# Tuning an antibody against a gene transfer agent family protein

A phenylalanine juts from a helix of the target, a gene transfer agent family protein from Hyphomicrobiales, and both chains of an antibody Fv meet it there. All structures here are models of that complex, and all binding outcomes are computed, not measured.

Target sequence: MTAIKSPVHRAFFGDKDYDFSLAPELIDELERLTGCGVGKLCKRFFAGDFGFREVLNIIRLGLIGGGETPKAAASLVAAYGERRPIMETYPLAVAILETLALGKATNTEEEG

Starting antibody: VH: EVQLQQSGAELVRPGASVKLSCTTSGFPGTHYTIHWVKQRPEQGLEWIGRLLASDGDTKYDPKFQGKATITVDTSSNTAYLHLSSLTSEDTAVYYCDGVLGLGSMSYWGPGTSVTVSS VL: DIVMTQSPSSLTVTTGEKVTMTCKSSQSLYVSFIGINLLTWYQQKPGQSPKLLIYWGSTRYSGVPDRFTGSGSGTDFTLSISGVQAEDLAVYYCQNLRNEPLTFGAGTKLELK

In silico complex, binder last:
């Protein structure tokens, strides 16, 4: 496959599978919301250093980048993320950031 | 808290196939990567391939193309390693390793011994 | 494919000694975006599964004693054990997590006199 695919994490969340992706403008918003550069944010998250709201913002912005409207993304996070145990949402946020950091297009390996 | 459980030892004949399982517990959802690793008796570790549990996406070391197939059943949090056309070279312990955080989190199963014997 | 070369293949030491082993990759494992090296060290004791020891080249996994130190960057990595203890008898493997296939080194076997 020679076409470049956007780095997208696809996963079950709440009621069905969704695409999660952080496009540049969403990275800008994430940095504004967390006060933290995205590289440092990734390293913190992979090391277990995260905030409750940071987890939810990563998921919400990921949904928007995956094609959901801002309203739909906020509703999904409210319904399926906000009141759930952290261990359900934190691993998803980590996976979204892993895809951002070393997605198929950025790490020399194609994912099938 | 996170645990990987693997299926029991297999004694199989050359030419047969075998399907090994790896079930995760204590790790909710499908947001990790399952790696399969082969270790022949008195030998080192060989990476076979990995599966993204979230969407079933796989990659294999070229040496295992055609030999190994990795699948997942997300409803049971179980990944499978299917090995085909077994030979004595396939006699080994096969480990699963659940990985997240670009390697900051790694949880190994106990291994499954496969013995190919005529 | 990234080739991972570990040396020496084996070491025999007495308790209390310092040991050093190396792992060289044929390509850089450094990810500048995050500032980490995607190199993992595992410890495998006889009859057991491998266990995570050091990740990102130099970060000790939770519960790993301070006597284990990972260092290096890019292509050259070192695992040191200060004051080796009997329980450290194992084979130590490094693994590339930067590019698939995620290859392992051949291992360094630590034996005690």
């Amino acid at each position: 496959m020679t076409a470049i695919k956007s780095p997208v994490h696809r996963a079950f969340f709440g009621d069905k599978d969704y695409d999660f992706s952080l496009a540049p403008e969403l990275i800008d918003e994430l940095e504004r919301l967390t006060g933290c550069g995205v590289g440092k944010l990734c390293k913190r998250f992979f090391a277990g250093d995260f905030g409750f709201r940071e987890v939810l913002n990563i998921i919400r912005l990921g949904l928007i980048g995956g094609g959901e409207t801002p309203k739909a993304a906020a509703s999904l996070v409210a319904a399926y993320g906000e009141r759930r145990p952290i261990m359900e949402t934190y691993p998803l946020a980590v996976a979204i950031l892993e895809t951002l950091a070393l997605g198929k297009a950025t790490n020399t390996e194609e994912e099938g | 808290e996170v645990q990987l459980q693997q299926s029991g030892a297999e004694l199989v004949r050359p030419g047969a196939s075998v399907k090994l399982s790896c079930t995760t517990s204590g790790f909710p959802g499908t947001h990790y990567t399952i790696h399969w690793v082969k270790q022949r008796p008195e030998q080192g570790l060989e990476w076979i391939g990995r599966l993204l549990a979230s969407d079933g996406d796989t990659k294999y070391d070229p040496k295992f193309q055609g030999k190994a197939t990795i699948t997942v059943d997300t409803s049971s949090n179980t990944a499978y390693l299917h090995l085909s056309s077994l030979t004595s070279e396939d006699t080994a312990v096969y480990y699963c390793d659940g990985v997240l955080g670009l390697g900051s989190m790694s949880y190994w199963g106990p291994g499954t011994s496969v013995t190919v014997s005529s | 494919d990234i080739v991972m070369t570990q040396s020496p293949s084996s070491l025999t030491v007495t308790t209390g000694e310092k040991v050093t082993m190396t792992c060289k990759s044929s390509q850089s494992l450094y990810v500048s975006f995050i500032g980490i090296n995607l190199l993992t060290w595992y410890q495998q004791k006889p009859g057991q599964s491998p266990k995570l020891l050091i990740y990102w080249g130099s970060t000790r996994y939770s519960g790993v004693p301070d006597r284990f130190t990972g260092s290096g960057s890019g292509t050259d990595f070192t695992l040191s054990i200060s004051g080796v203890q009997a329980e450290d008898l194992a084979v130590y493997y490094c693994q590339n997590l930067r590019n698939e296939p995620l290859t392992f080194g051949a291992g360094t076997k630590l034996e005690l006199k």

Numbering runs sequentially along each chain, not by an antibody scheme. The phenylalanine is target Phe46, and heavy-chain CDR-H3 touches both it and target Glu98. Each design is built on and compared with the reference, the best design so far, which is initially the starting antibody.

## Heavy-chain Gly101→Leu/light-chain Ile36→Gln

With these swaps, predicted binding is greatly diminished. In the reference, heavy-chain Gly101 hydrogen-bonds through its backbone to target Glu98, and light-chain Ile36 rests against target Lys43. The design has no reliable placement, so crowding by leucine and lost hydrophobic packing remain guesses. Both swaps are dropped.

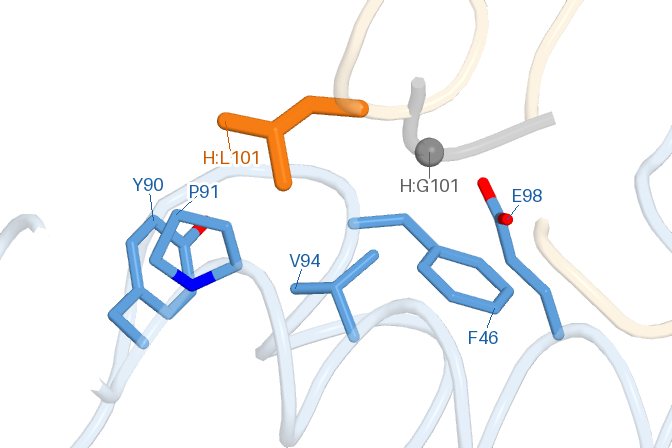
Heavy-chain Gly101→Leu, old residue in gray and new in orange, with target Phe46, Tyr90, Val94 and Glu98 in blue. These views use one predicted model apiece and draw its polar contacts as dashes; the discussion ignores those that don't recur across predictions.

## Heavy-chain Gly101→Ala/Leu102→Ala

The predicted effect of two alanines on affinity is beneficial. Both keep their backbone hydrogen bonds to target Glu98. Heavy-chain Ala101 gains contact with target Phe46, while Ala102 retains that ring but gives up leucine's packing against target Glu98 and Leu102.

Small methyl groups may let CDR-H3 fit more comfortably, though neither swap is tested alone. This design becomes the reference.

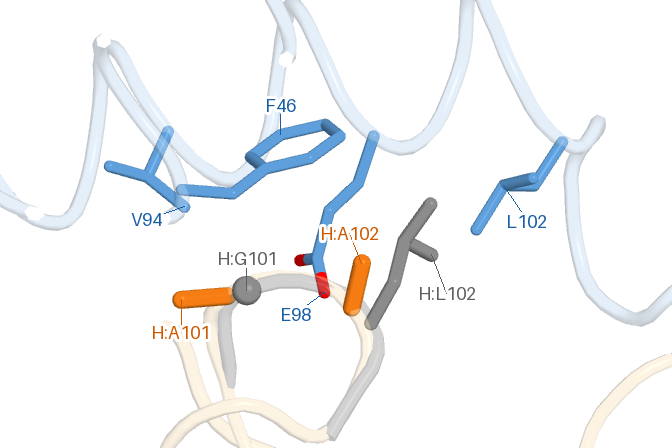
Heavy-chain Gly101→Ala/Leu102→Ala with target Phe46, Val94, Glu98 and Leu102.

## Light-chain Ile34→Asn/Asn99→Gln

This pair sends predicted binding sharply downward. Light-chain Ile34 nestles against target Cys42, Phe46 and Ala101, whereas asparagine only grazes the area. Light-chain position 99 is marginal before and after. A polar amide probably suits this nonpolar patch poorly, and the reference stands.

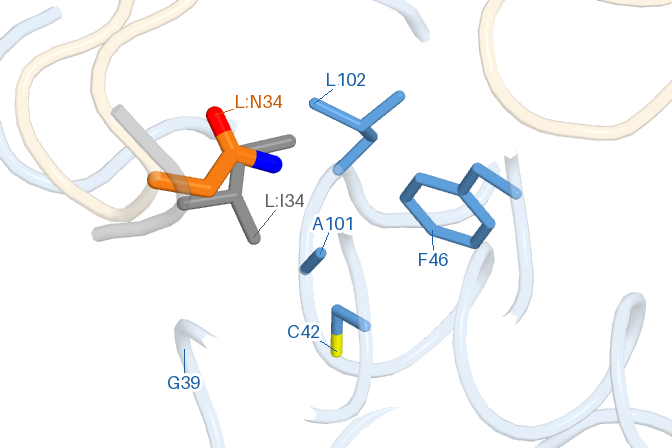
Light-chain Ile34→Asn with target Gly39, Cys42, Phe46 and Ala101.

## Heavy-chain Ala102→Trp/light-chain Phe33→Leu

For these swaps, the computed binding verdict is strongly unfavorable. Heavy-chain Ala102 lies against target Phe46, and light-chain Phe33 covers target Val38, Leu100 and Ala101. Tryptophan may be too bulky for this CDR-H3 position, but no trustworthy complex emerges to confirm it. Neither swap is kept.

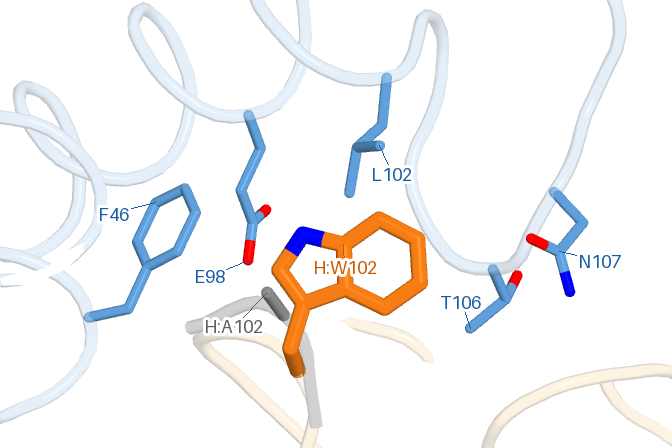
Heavy-chain Ala102→Trp with target Phe46, Glu98 and Leu102.

## Light-chain Ile34→Arg/Asn99→Ser

This combination is expected to weaken binding severely. Arginine would bring a long, charged side chain to the patch around target Cys42, Phe46 and Ala101, while serine replaces a residue that only brushes target Thr106. The new contacts are uncertain, but the result again suggests that light-chain position 34 needs nonpolar chemistry. The reference is unchanged.

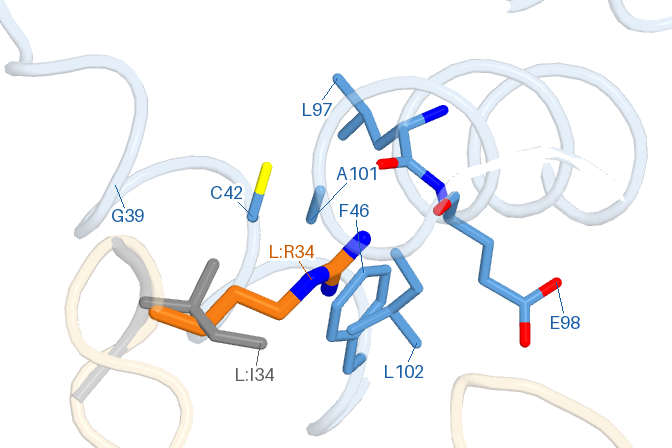
Light-chain Ile34→Arg, laid onto the earlier design's pose, with target Cys42, Phe46, Glu98 and Ala101.

## Heavy-chain Leu52→Trp/Ser104→Arg

Should the antibody carry these swaps, its affinity is predicted to rise. In CDR-H2, Leu52 leans on target Lys104, whereas the broader tryptophan spans target His9, Ala95 and Glu98. In CDR-H3, arginine preserves serine's hydrogen bond to the target Phe46 backbone and adds packing against Phe46 and Ala47.

Heavy-chain His31 also gains a hydrogen bond to target His9, although some light-chain packing is lost. Both larger side chains plausibly fill unused space, and they carry forward together in the new reference.

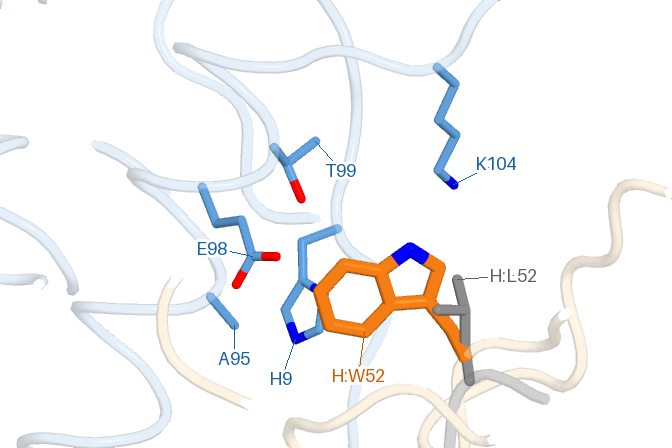
Heavy-chain Leu52→Trp with target His9, Ala95, Glu98 and Lys104.

## Heavy-chain His31→Ser/Lys59→Leu

In this mutant, predicted binding is roughly preserved. Serine keeps the hydrogen bond to target His9 but loses histidine's packing against target Pro91, Leu92 and Ala95, which suggests that this packing is dispensable here. Heavy-chain position 59 stays at the fringe. With no clear gain, the reference remains.

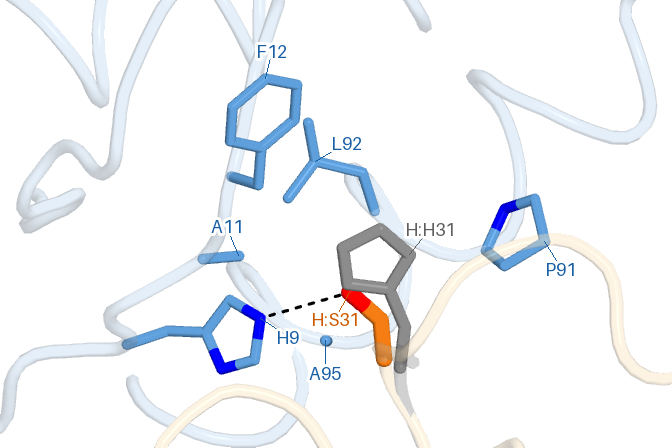
Heavy-chain His31→Ser with target His9, Pro91, Leu92 and Ala95.

## Heavy-chain Asp55→Ala/light-chain Leu38→Asn

The modeled effect on affinity is highly detrimental. Alanine loses aspartate's contact with target Arg10, and asparagine loses leucine's hold on target Leu102. Heavy-chain Ser54 also releases its hydrogen bond to the target Arg10 backbone. Removing an acid beside a basic residue could be costly, as could removing a hydrophobic contact. The design is set aside.

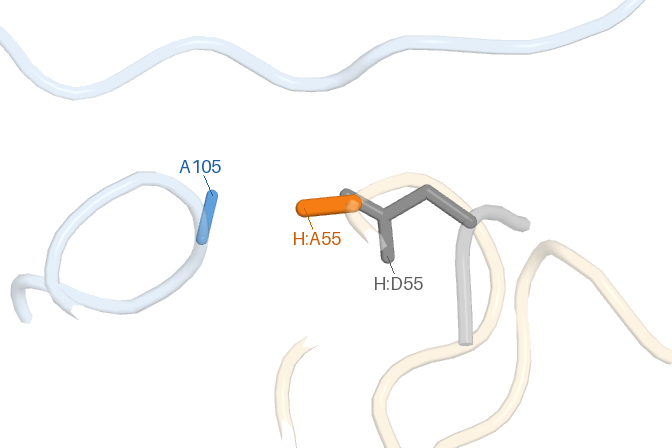
Heavy-chain Asp55→Ala near target Ala105, with the old binder laid onto the new pose.

## Light-chain Leu38→Trp/Trp56→Asp

Here the direction of predicted binding is steeply downward. In the reference, light-chain Leu38 meets target Leu102, and light-chain Trp56 covers target Phe46 and Ala47. The design cannot be placed with confidence. Added bulk at the first position or a charge replacing the ring at the second could be responsible. Neither is retained.

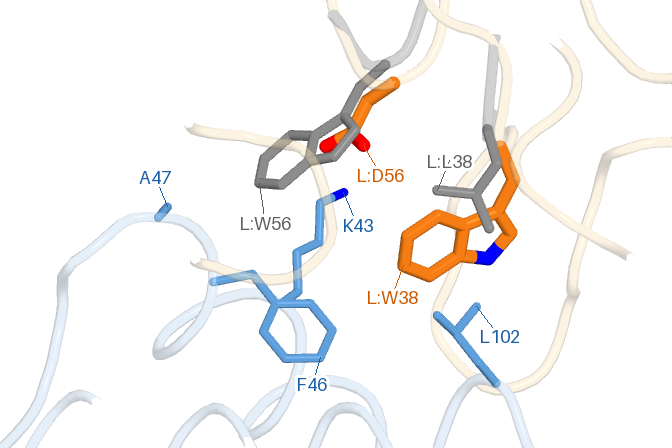
Light-chain Leu38→Trp/Trp56→Asp with target Lys43, Phe46, Ala47 and Leu102.

## Heavy-chain Asp55→Lys/light-chain Leu38→Gln

Looking at this pair, the predicted binding verdict is unfavorable. Glutamine still reaches target Leu102, but lysine finds no lasting partner, and heavy-chain His31 loses its hydrogen bond to target His9. A positive charge near target Arg10 and Lys104 may be repelled, while the surviving light-chain contact may limit the damage. The reference holds.

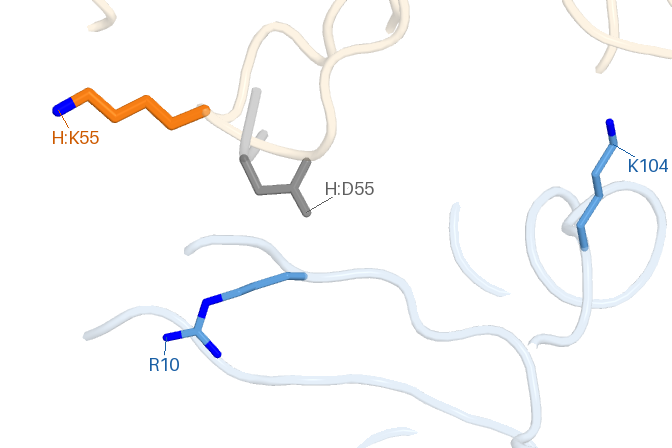
Heavy-chain Asp55→Lys with target Arg10 and Lys104.

## Heavy-chain Asp55→His/light-chain Leu38→Tyr

These swaps are expected to weaken binding greatly, even though both gain contacts. Histidine hydrogen-bonds to the target Arg10 backbone and reaches target Ala11 and Asp17. Tyrosine keeps target Leu102 and hydrogen-bonds to target Glu98.

However, the antibody shifts, separating heavy-chain His31 from target His9 and Ala95, and heavy-chain Trp52 from target Glu98. The local gains seem to cost overall fit, and the design is dropped.

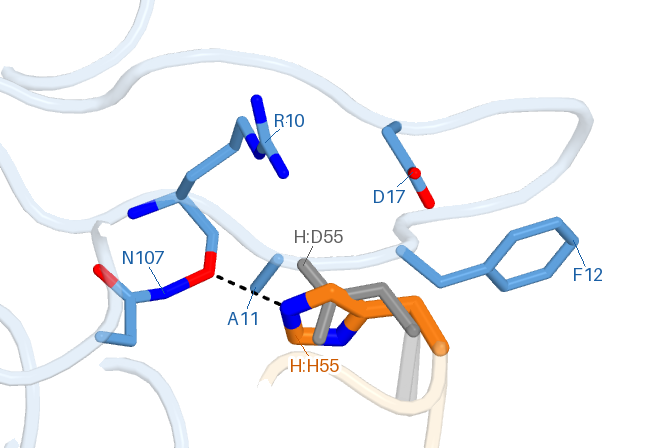
Heavy-chain Asp55→His near target Arg10, Ala11 and Asp17, with the old binder laid onto the new pose.

## Heavy-chain Lys59→His/light-chain Phe33→Thr

If the antibody takes these swaps, its predicted affinity holds about steady. Histidine settles against target Ala105, Thr106 and Asn107, where lysine hardly makes contact. Threonine gives up phenylalanine's packing against target Val38, Gly39 and Ala101. Gain and loss may cancel, or both may matter little. The reference stays.

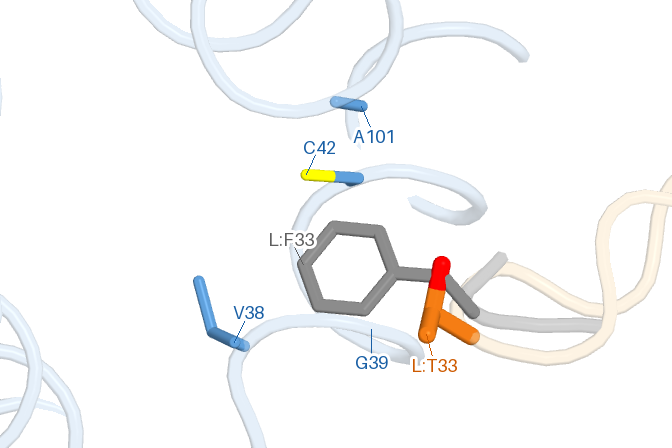
Light-chain Phe33→Thr with target Val38, Gly39, Cys42 and Ala101.

## Heavy-chain Arg104→Met/light-chain Trp56→Ile

With this pair, computed binding is much diminished. Both original residues press against target Phe46 and Ala47, and arginine also hydrogen-bonds to the backbone there. Methionine lacks arginine's side-chain donors, and isoleucine lacks tryptophan's broad face. Either loss could matter, but the modeled placement is too uncertain to tell. Both swaps are discarded.

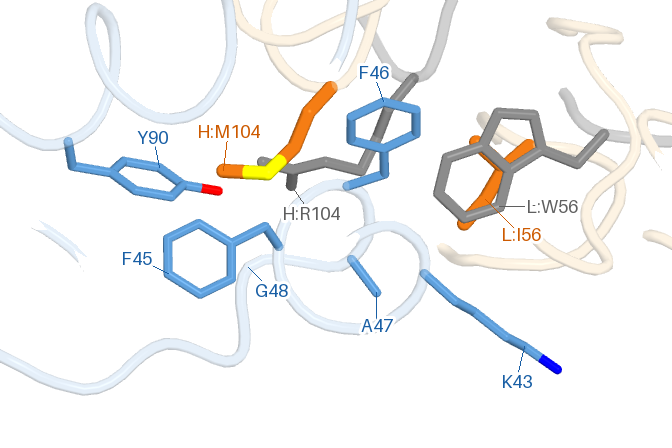
Heavy-chain Arg104→Met/light-chain Trp56→Ile with target Lys43, Phe46, Ala47 and Tyr90.

## Heavy-chain Leu100→Phe/light-chain Ile36→Met

The expected effect on affinity is beneficial. Heavy-chain Leu100 has no consistent contact in the reference, whereas phenylalanine reaches target Tyr90, Pro91 and Val94. Light-chain Met36 keeps isoleucine's contact with target Lys43 and adds target Phe46. Both swaps extend their reach while staying nonpolar, which probably suits these helical surfaces. Together they form the new reference.

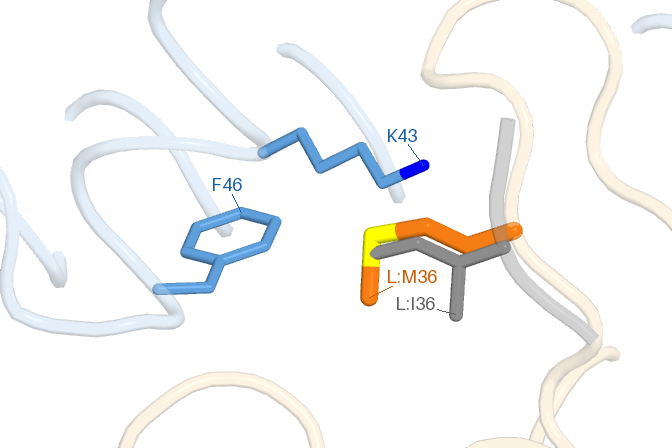
Light-chain Ile36→Met with target Lys43 and Phe46.

## Light-chain Gly35→Tyr/Trp56→Gly

These swaps move predicted binding downward. Where light-chain Gly35 only skims target Lys43, tyrosine bonds to it through the backbone and lies against target Gly39 and Lys40. But light-chain Gly56 loses the contact with target Phe46 and Ala47, and the antibody shifts. The new contacts apparently cannot replace the tryptophan, so the reference is kept.

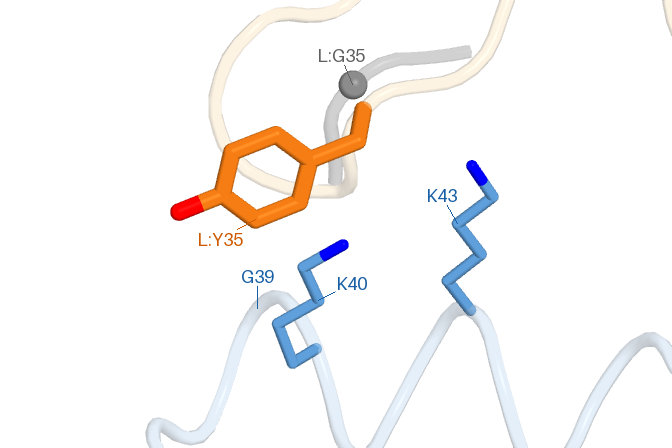
Light-chain Gly35→Tyr with target Gly39, Lys40 and Lys43.

## The resulting antibody

The best design carries heavy-chain Leu52→Trp/Leu100→Phe/Gly101→Ala/Leu102→Ala/Ser104→Arg and light-chain Ile36→Met. It is predicted to bind far better than the starting antibody, with a confidently modeled interface.

Final antibody: VH: EVQLQQSGAELVRPGASVKLSCTTSGFPGTHYTIHWVKQRPEQGLEWIGRLWASDGDTKYDPKFQGKATITVDTSSNTAYLHLSSLTSEDTAVYYCDGVFAAGRMSYWGPGTSVTVSS VL: DIVMTQSPSSLTVTTGEKVTMTCKSSQSLYVSFIGMNLLTWYQQKPGQSPKLLIYWGSTRYSGVPDRFTGSGSGTDFTLSISGVQAEDLAVYYCQNLRNEPLTFGAGTKLELK

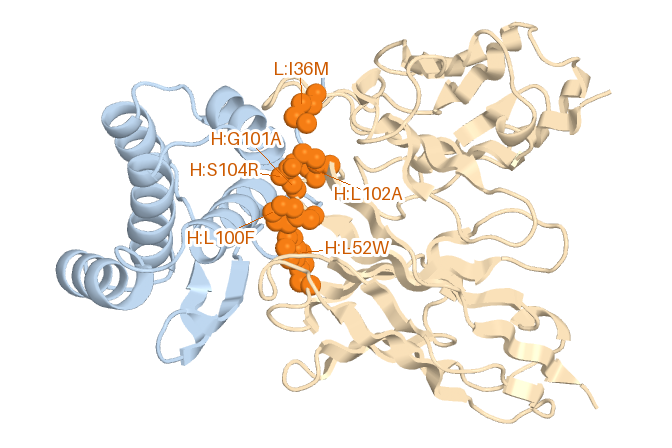
The whole final complex, target in pale blue and antibody in pale orange, with side chains that differ from the start as orange spheres.

## What this target wants

The predictions favor surrounding target Phe46 with small alanines at heavy-chain 101 and 102, a long hydrogen-bonding arginine at heavy-chain 104, and methionine and tryptophan at light-chain 36 and 56. The backbone of heavy-chain Ala102 holds target Glu98. They also favor aromatic rings at heavy-chain 52, facing target His9 and Ala95, and at heavy-chain 100, facing target Tyr90, Pro91 and Val94.

Because the swaps come in pairs, each position's preference is an inference. On that basis, the predictions favor keeping aliphatic light-chain Ile34 and Leu38, along with acidic heavy-chain Asp55, which forms a salt bridge with target Lys104 in the final model. Heavy-chain 31 and 59 and light-chain 33 appear more tolerant.

The models argue against enlarging heavy-chain 101 or 102, placing polar residues at light-chain 34, making light-chain 38 polar or aromatic, and removing light-chain Trp56. They also disfavor new contacts that come with a shift of the whole antibody.